The binder covers a patch of the class B acid phosphatase from Haemophilus influenzae where several helices and loops meet the end of the chain, a surface that mixes aromatic, aliphatic and polar side chains. Every structure and binding outcome here is a computed prediction, and none has been measured.

Target sequence: GKTEPYTQSGTNAREMLQEQAIHWISVDQIKQSLEGKAPINVSFDIDDTVMLFSSPCFYHGQQKFSPGKHDYLKNQDFWNEVNAGCDKYSIPKQIAIDLINMHQARGDQVYFFTGRTAGKVDGVTPILEKTFNIKNMHPVEFMGSRERTTKYNKTPAIISHKVSIHYGDSDDDVLAAKEAGVRGIRLMRAANSTYQPMPTLGGYGEEVLINSSY

Starting minibinder, 79 residues: MIRIRITRLKEGDKLRVEIETESGSRVTVIINEEQLAEIFRMIQFVQFFDEPRKELTLDNGTLIVMRKGPGIRVELRRR

Computed backbone of the complex, before any changes:
């Protein structure tokens, strides 16, 4: 049979069709749902959401700081290194380019909220601005450096920026949107993600963007 | 930055994958998801870990990813 959901590639459209309980949505359908409405604010997670694969520095950082484990995520030196420009080695997801282009053509404002801890310098914001041609770029907000005041760490940023749609790959993205009372749309993780376990698509009744692994 | 365009083909689990590098090299291959994951690993090793060259045998040839100056180059060598 099929592999367990947490080990599946997010690019398998046939598996998506076989999971009939999932609310699949396309970029065009999102556009249609917003037709005639005033510009909105939208927010995106970064890793596995708009970048294809975790940055190579996440893979390298895991090997360097905690081989086979996740302790590197608690290491400030790692965050200082990865956030200082390493995302230039990442590959942007084509679906994210299309999605962001659609929103910007509407005049929507684009925000990025990441679970990463902030580093000594923010090399992430300028790379995203250039990569996705972001107009009126807002600095990336690093939730890992903030005191947690809600069940899901992105909820305060979603509320304070009056975000109408939050996009992300993780359960925490979907649940933060739900906690904030806004539309959450899940993107599928790339097959080579370093983050495990793979989430169950549609597990909270959320909309899932079709073909969004890449 | 490398651009990778992926189109799912209706027949089987095959993907049409277009890879374009900053150096201007460009290839198109028809592969499955396991091969795609391998290509991403090859790119990481050549680009980040200083591997000079990686090759993947495909049905119609060999995909080569190699270091070229500060960037990378991709080629499909037909059999």
């Amino acid at each position: 049979g099929k592999t367990e959901p947490y080990t599946q590639s997010g690019t398998n459209a046939r598996e998506m069709l076989q999971e009939q309980a999932i609310h699949w949505i396309s970029v065009d359908q999102i556009k249609q749902s917003l037709e005639g409405k005033a510009p909105i604010n939208v927010s995106f997670d970064i890793d596995d959401t708009v970048m294809l694969f975790s940055s190579p520095c996440f893979y390298h950082g895991q090997q360097k700081f905690s081989p086979g484990k996740h302790d590197y995520l608690k290491n400030q030196d790692f965050w200082n290194e990865v956030n200082a420009g390493c995302d230039k080695y990442s590959i942007p997801k084509q679906i994210a380019i299309d999605l962001i282009n659609m929103h910007q053509a509407r005049g929507d404002q684009v925000y990025f909220f990441t679970g990463r801890t902030a580093g000594k310098v923010d090399g992430v914001t300028p790379i995203l601005e250039k990569t996705f041609n972001i107009k009126n770029m807002h600095p990336v907000e690093f939730m890992g450096s903030r005191e947690r005041t809600t069940k899901y760490n992105k909820t305060p940023a979603i509320i304070s920026h009056k975000v109408s749609i939050h996009y992300g790959d993780s359960d925490d993205d979907v649940l933060a949107a739900k906690e904030a009372g806004v539309r959450g749309i899940r993107l599928m993780r790339a097959a080579n993600s370093t983050y495990q376990p793979m989430p169950t698509l549609g597990g909270y009744g959320e909309e899932v963007l079709i073909n969004s692994s890449y | 930055m490398i651009r990778i365009r992926i189109t799912r083909l209706k027949e089987g689990d095959k993907l049409r994958v277009e890879i374009e590098t900053e150096s201007g090299s460009r290839v198109t291959v028809i592969i499955n998801e396991e091969q795609l994951a391998e290509i991403f690993r090859m790119i990481q090793f050549v680009q980040f870990f200083d591997e000079p060259r990686k090759e993947l045998t495909l049905d119609n040839g060999t995909l080569i990813v190699m270091r070229k100056g500060p960037g990378i180059r991709v080629e499909l060598r037909r059999r």

Each variant is built from the parent sequence, meaning the best design so far.

## Variant 1: R8→P/L36→M

Binder R8, in the first strand, hydrogen-bonds to target Y214, and L36, in the helix, packs against that same tyrosine. We'd expect R8→P/L36→M to bind on par with the parent sequence, which stays. M36 keeps its contact, while P8 meets target Y6 and N211. New backbone hydrogen bonds to target Y6 may offset the lost arginine bond.

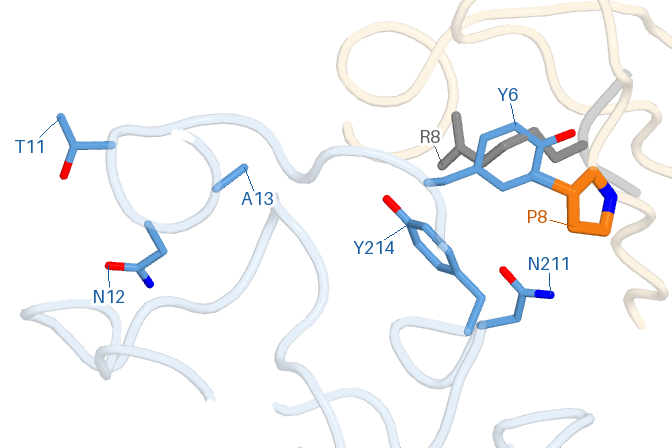
R8→P near target Y6, N211 and Y214, with the old side chain gray, the new one orange and target residues blue. The close-ups each come from a single predicted structure, whose polar contacts are dashed; only those that persist from model to model count as bonds in the text.

## Variant 2: E34→K/F40→H/Q44→S/Q47→E

Along the binder's helix, F40 rests on target L52 and F53, Q44 grazes target P56, Q47 lies against target Y89, and E34 has no steady partner. Together these mutations seem to hurt predicted binding badly and are dropped. No reliable pose emerges. A polar histidine may suit the greasy patch poorly, though no single mutation can be blamed.

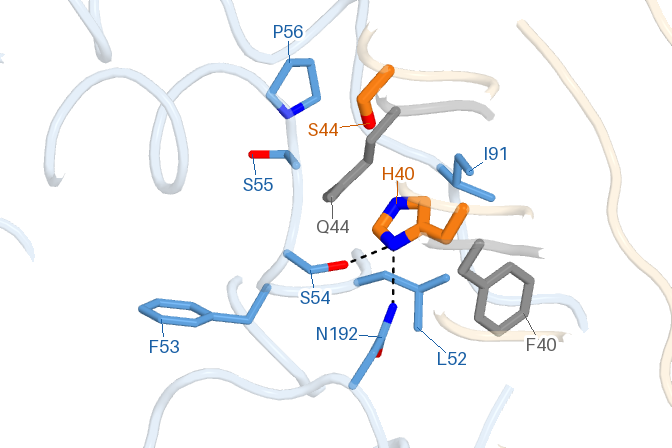
F40→H and Q44→S near target L52, F53 and P56.

## Variant 3: M1→W/F48→T

Binder M1 touches target K88, P92 and T131, while F48, at the helix's end, nestles among target P56, H60 and Y89. The computed outcome is negative for binding, so the parent sequence stays. The pose is uncertain, but threonine may be too small and polar to replace the ring, or tryptophan too bulky.

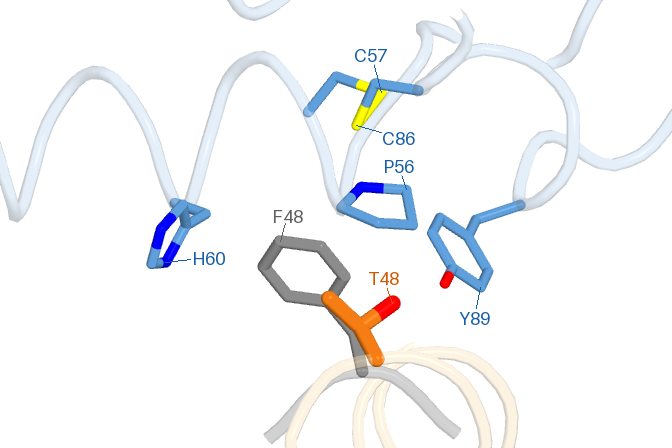
F48→T near target P56, H60 and Y89.

## Variant 4: M1→V/R5→N/D13→Q/F48→M

M1 and F48 change again, along with R5, which touches target Q94, and D13, which forms a salt bridge with target R14. The set is predicted to be affinity-neutral and is not kept. V1 still meets target P92, N5 keeps its partner, and Q13 hydrogen-bonds to target Q8. M48 retains the ring's partners, suggesting that a long hydrophobic side chain can substitute.

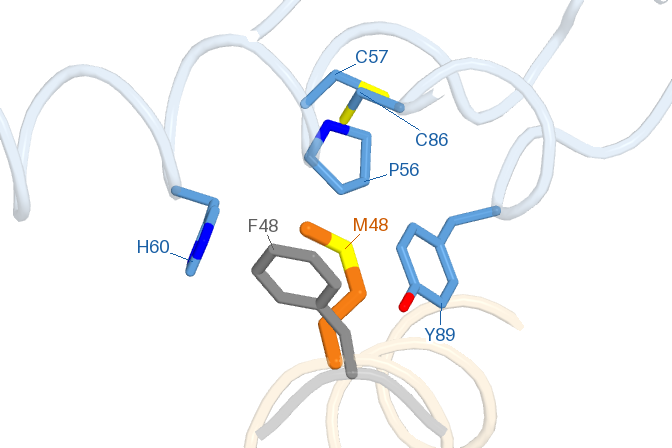
F48→M near target P56, H60 and Y89.

## Variant 5: I2→T/I4→M

Binder I2 brushes target I91 and P92, and I4, in the first strand, packs against target I91. We'd expect slightly stronger binding, and this variant becomes the parent sequence. T2 remains peripheral, M4 keeps the contact, and F40 now reaches target N192. Flexible methionine may fit a little better, but either mutation could be responsible.

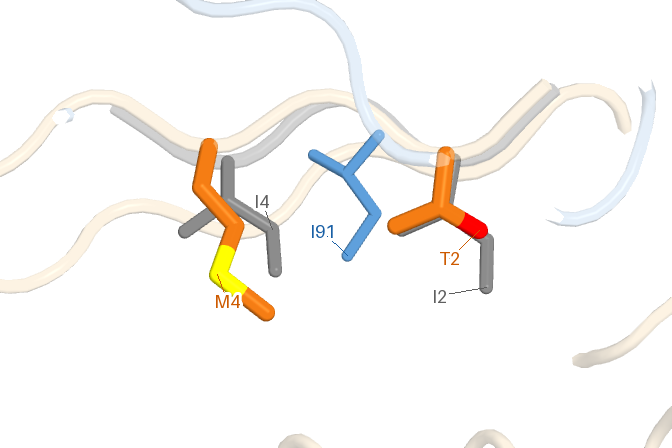
I4→M and I2→T beside target I91.

## Variant 6: T2→M/L15→T

Binder T2 skims target S90, I91 and P92, while L15, in the second strand, has no regular target partner. The pair seems to hurt modelled binding and is dropped. With no dependable pose, contacts cannot explain this; losing a leucine might unsettle the binder's own fold.

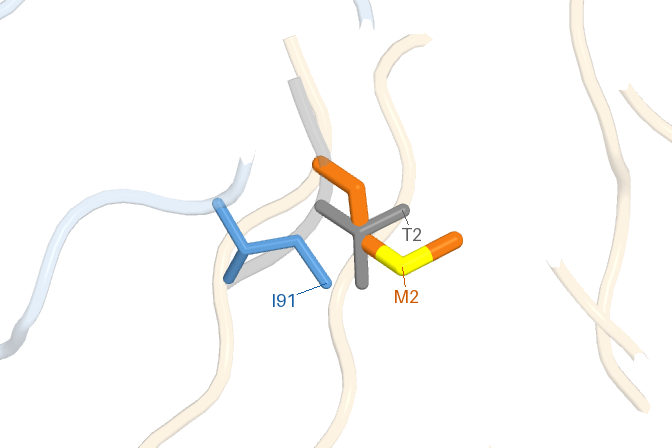
T2→M beside target I91.

## Variant 7: E11→S/Q47→M

Binder E11 sits in a loop without lasting target contact, and Q47 leans on target Y89. Computed binding is flat, leaving the parent sequence in place. S11 stays unengaged and M47 meets the same tyrosine, so the glutamine's amide is probably dispensable.

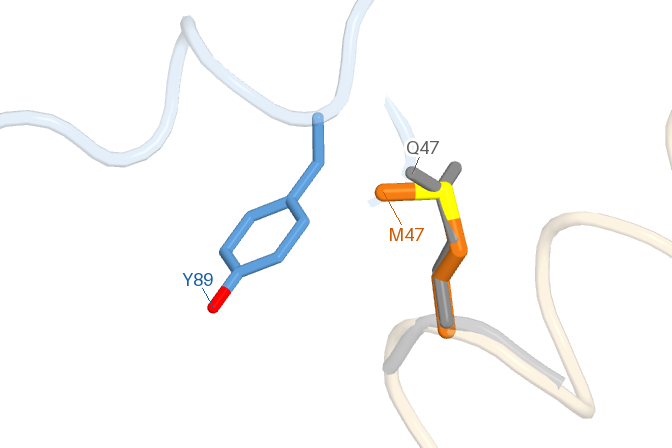
Q47→M beside target Y89.

## Variant 8: R5→K/T57→E

Binder R5 lies against target Q94, while T57, in the fourth strand, is off the interface. The prediction is affinity-neutral, and neither mutation is kept. E57 finds no partner and K5 only grazes target Q94, suggesting that this contact contributes little.

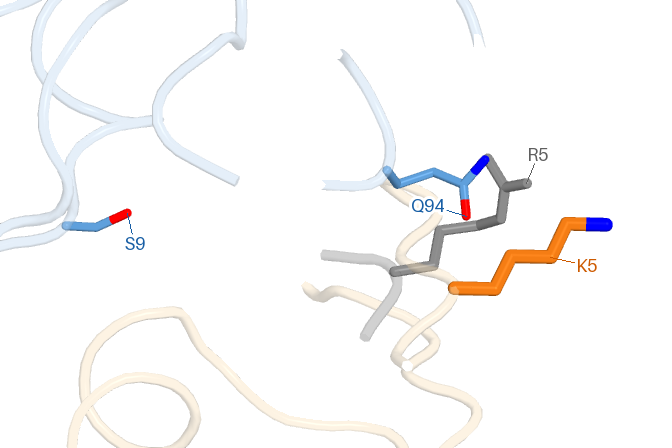
R5→K near target S9 and Q94.

## Variant 9: I6→V/F49→G

Binder I6, in the first strand, touches target Y214, and F49, just past the helix, touches target Y59. We'd expect stronger binding, and both mutations carry forward. V6 keeps its tyrosine contact, while G49 has no steady partner. The contacts don't explain the gain, though glycine might let the loop relax.

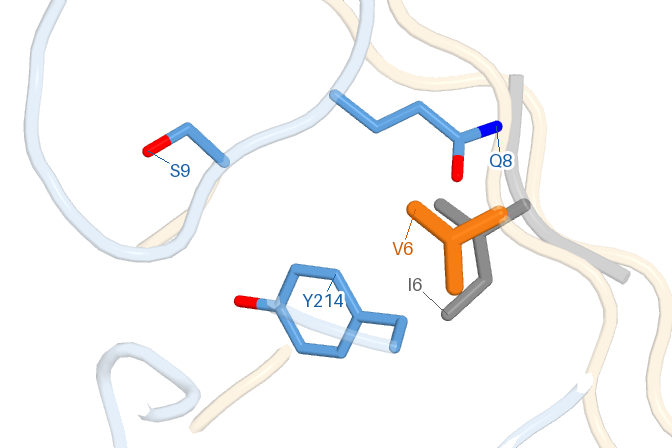
I6→V near target Q8, S9 and Y214.

## Variant 10: L36→M/R41→D

In the helix, L36 rests on target Y214 and R41 has no consistent partner. These mutations seem not to matter for predicted binding and are set aside. The pose shifts, with M36 still on the tyrosine and D41 hydrogen-bonded to target N192. Losses elsewhere, including F40 against target I91, may cancel the gains.

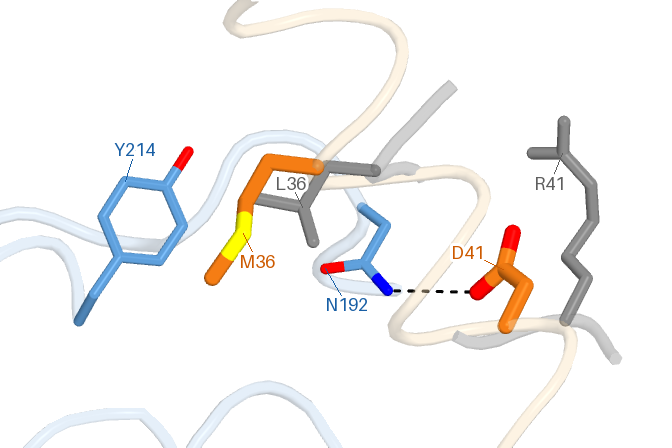
L36→M and R41→D near target N192 and Y214.

## Variant 11: V6→T/Q47→M

Binder V6 and Q47 lie against target Y214 and Y89, respectively. The computed effect on binding is negative, so the parent sequence stands. In a shifted pose, M47 meets target Y89 and I91, but T6 loses its tyrosine. Since Q47→M was tolerated earlier, the likelier cause is swapping a methyl for a hydroxyl at a hydrophobic contact.

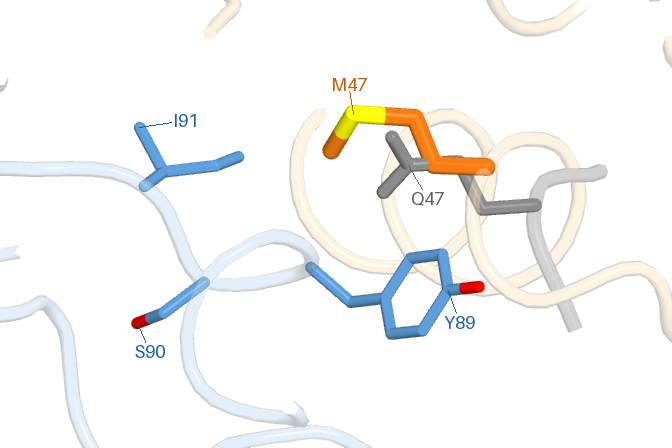
Q47→M near target Y89, S90 and I91, with the old binder laid onto the new pose.

## Variant 12: L36→M/F40→V/P52→E/L58→T

Binder L36 touches target Y214, and F40 spans target L52, I91, N192 and Y214. Binder P52 and L58 lie off the interface. The set is predicted to be strongly affinity-enhancing and becomes the parent sequence.

The pose shifts. M36 keeps its partner, V40 meets target L52 and N192, and E52 and T58 remain unengaged. Along the helix, A37 gains target A191, I43 gains target I91, and Q44 hydrogen-bonds to the backbone of target F53. The smaller valine may let the helix settle more snugly. L36→M brought no gain in two earlier variants, so any benefit from it probably depends on the accompanying mutations.

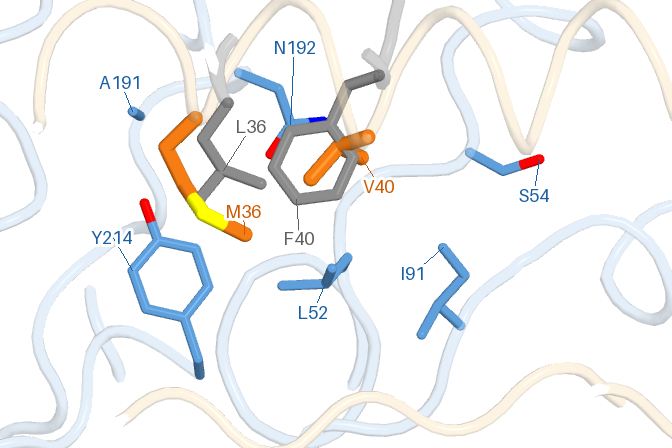
F40→V and L36→M near target L52, I91, N192 and Y214.

## Variant 13: E34→M/A37→L

Binder A37 tucks against target A191 and N192, while E34 lacks a steady partner. The pair seems to hurt predicted binding severely and is dropped. M34 only brushes target G1 and E4, L37 retains just target N192, and V6 and V40 lose target Y214 and L52, respectively. Leucine plausibly wedges the helix away from the surface.

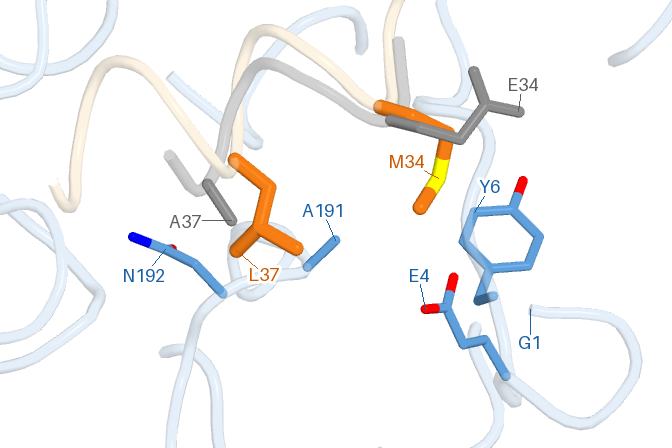
A37→L and E34→M near target G1, E4, A191 and N192.

## Variant 14: T2→I/M36→L

These mutations restore two starting residues where T2 grazes target I91 and P92 and M36 meets target Y214. We'd expect far weaker binding, so the parent sequence stays. Both replacements keep those partners, yet A37 loses target A191 and V40 loses target L52. Branched leucine may fit the shifted helix less well than methionine, although position 2 could also contribute.

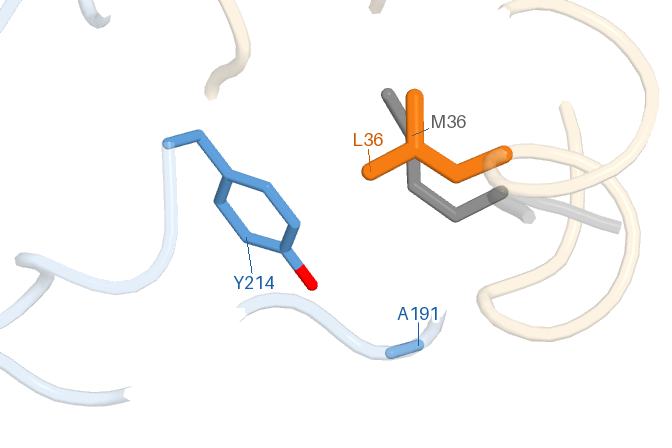
M36→L near target A191 and Y214.

## Variant 15: R41→D/Q47→D/G49→F/K68→E

Binder R41 now hydrogen-bonds to the backbone of target N192, Q47 touches target Y89, and loop residues G49 and K68 are unengaged. Computed binding comes out level, and nothing is kept. D41 and D47 hold the same partners, F49 meets target P56, and E68 stays free. These positions appear tolerant, though opposing effects could cancel.

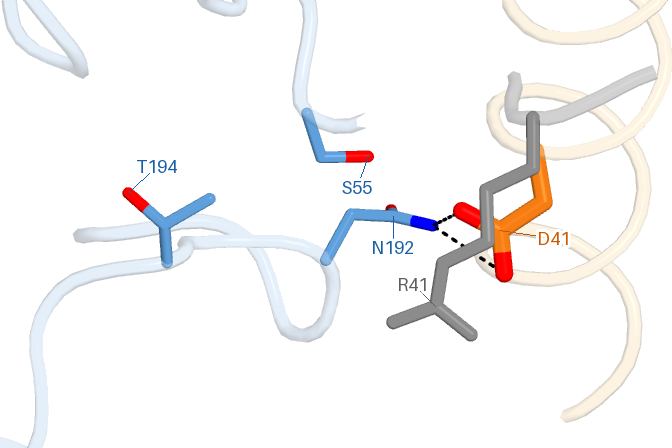
R41→D near target S55, N192 and T194.

## Variant 16: V6→I/R16→L/E33→P/E34→K

Binder V6 rests on target Y214, E33 skims target N12 and A13, and R16 and E34 have no firm partners. The prediction is probably affinity-reducing, so the parent sequence stays. I6 keeps its contact and the other new residues touch lightly at most, but A37 loses target A191. Proline or the larger isoleucine might disturb how the helix sits.

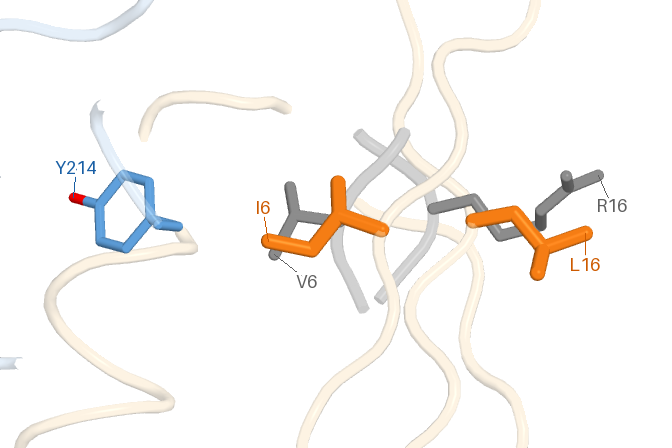
V6→I and R16→L, with target Y214.

## Variant 17: R41→D/I72→V

Binder R41 bonds to the backbone of target N192, and I72, in the sixth strand, is off the interface. The pair seems to make no difference to modelled binding and is not kept. V72 remains unengaged, while D41 hydrogen-bonds to target S55, perhaps trading one polar contact for an equivalent one.

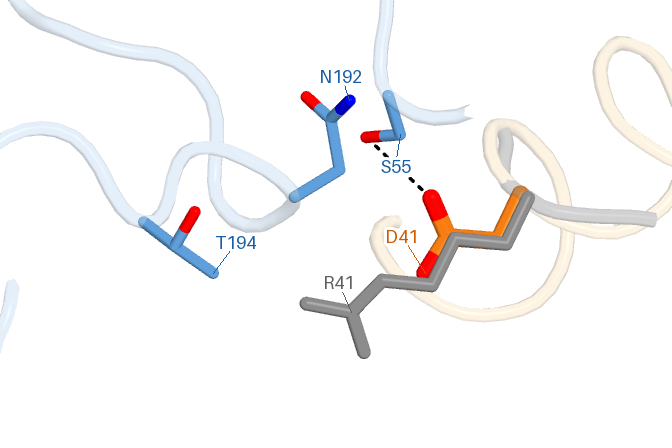
R41→D beside target S55, N192 and T194.

## What the target wants

The best design is variant 12, predicted to bind far better than the start. It carries I2→T/I4→M/I6→V/L36→M/F40→V/F49→G/P52→E/L58→T.

Final sequence: MTRMRVTRLKEGDKLRVEIETESGSRVTVIINEEQMAEIVRMIQFVQFGDEERKELTTDNGTLIVMRKGPGIRVELRRR

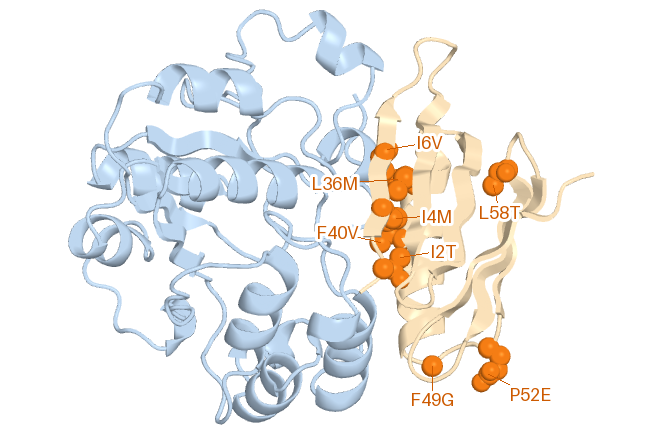
The final complex, with the target pale blue, the binder pale orange and side chains that differ from the start as orange spheres.

The predictions favor a closely seated helix with hydrophobic side chains of the appropriate size: flexible M36 on target Y214, tiny A37 against target A191 and N192, and compact V40 on target L52. Farther along, Q44 supplies a hydrogen bond to the backbone of target F53, and a large nonpolar residue at position 48 covers target P56, H60 and Y89. Binder M4 and I43 share target I91, while V6 adds a nonpolar contact with target Y214. Binder positions 5, 41 and 47 look more permissive.

Because the mutations came in groups, these individual preferences remain inferences. Taken together, the predictions favor avoiding bulk at binder position 37, a return to leucine at 36 once valine occupies 40, and polar replacements at 6, 40 and 48.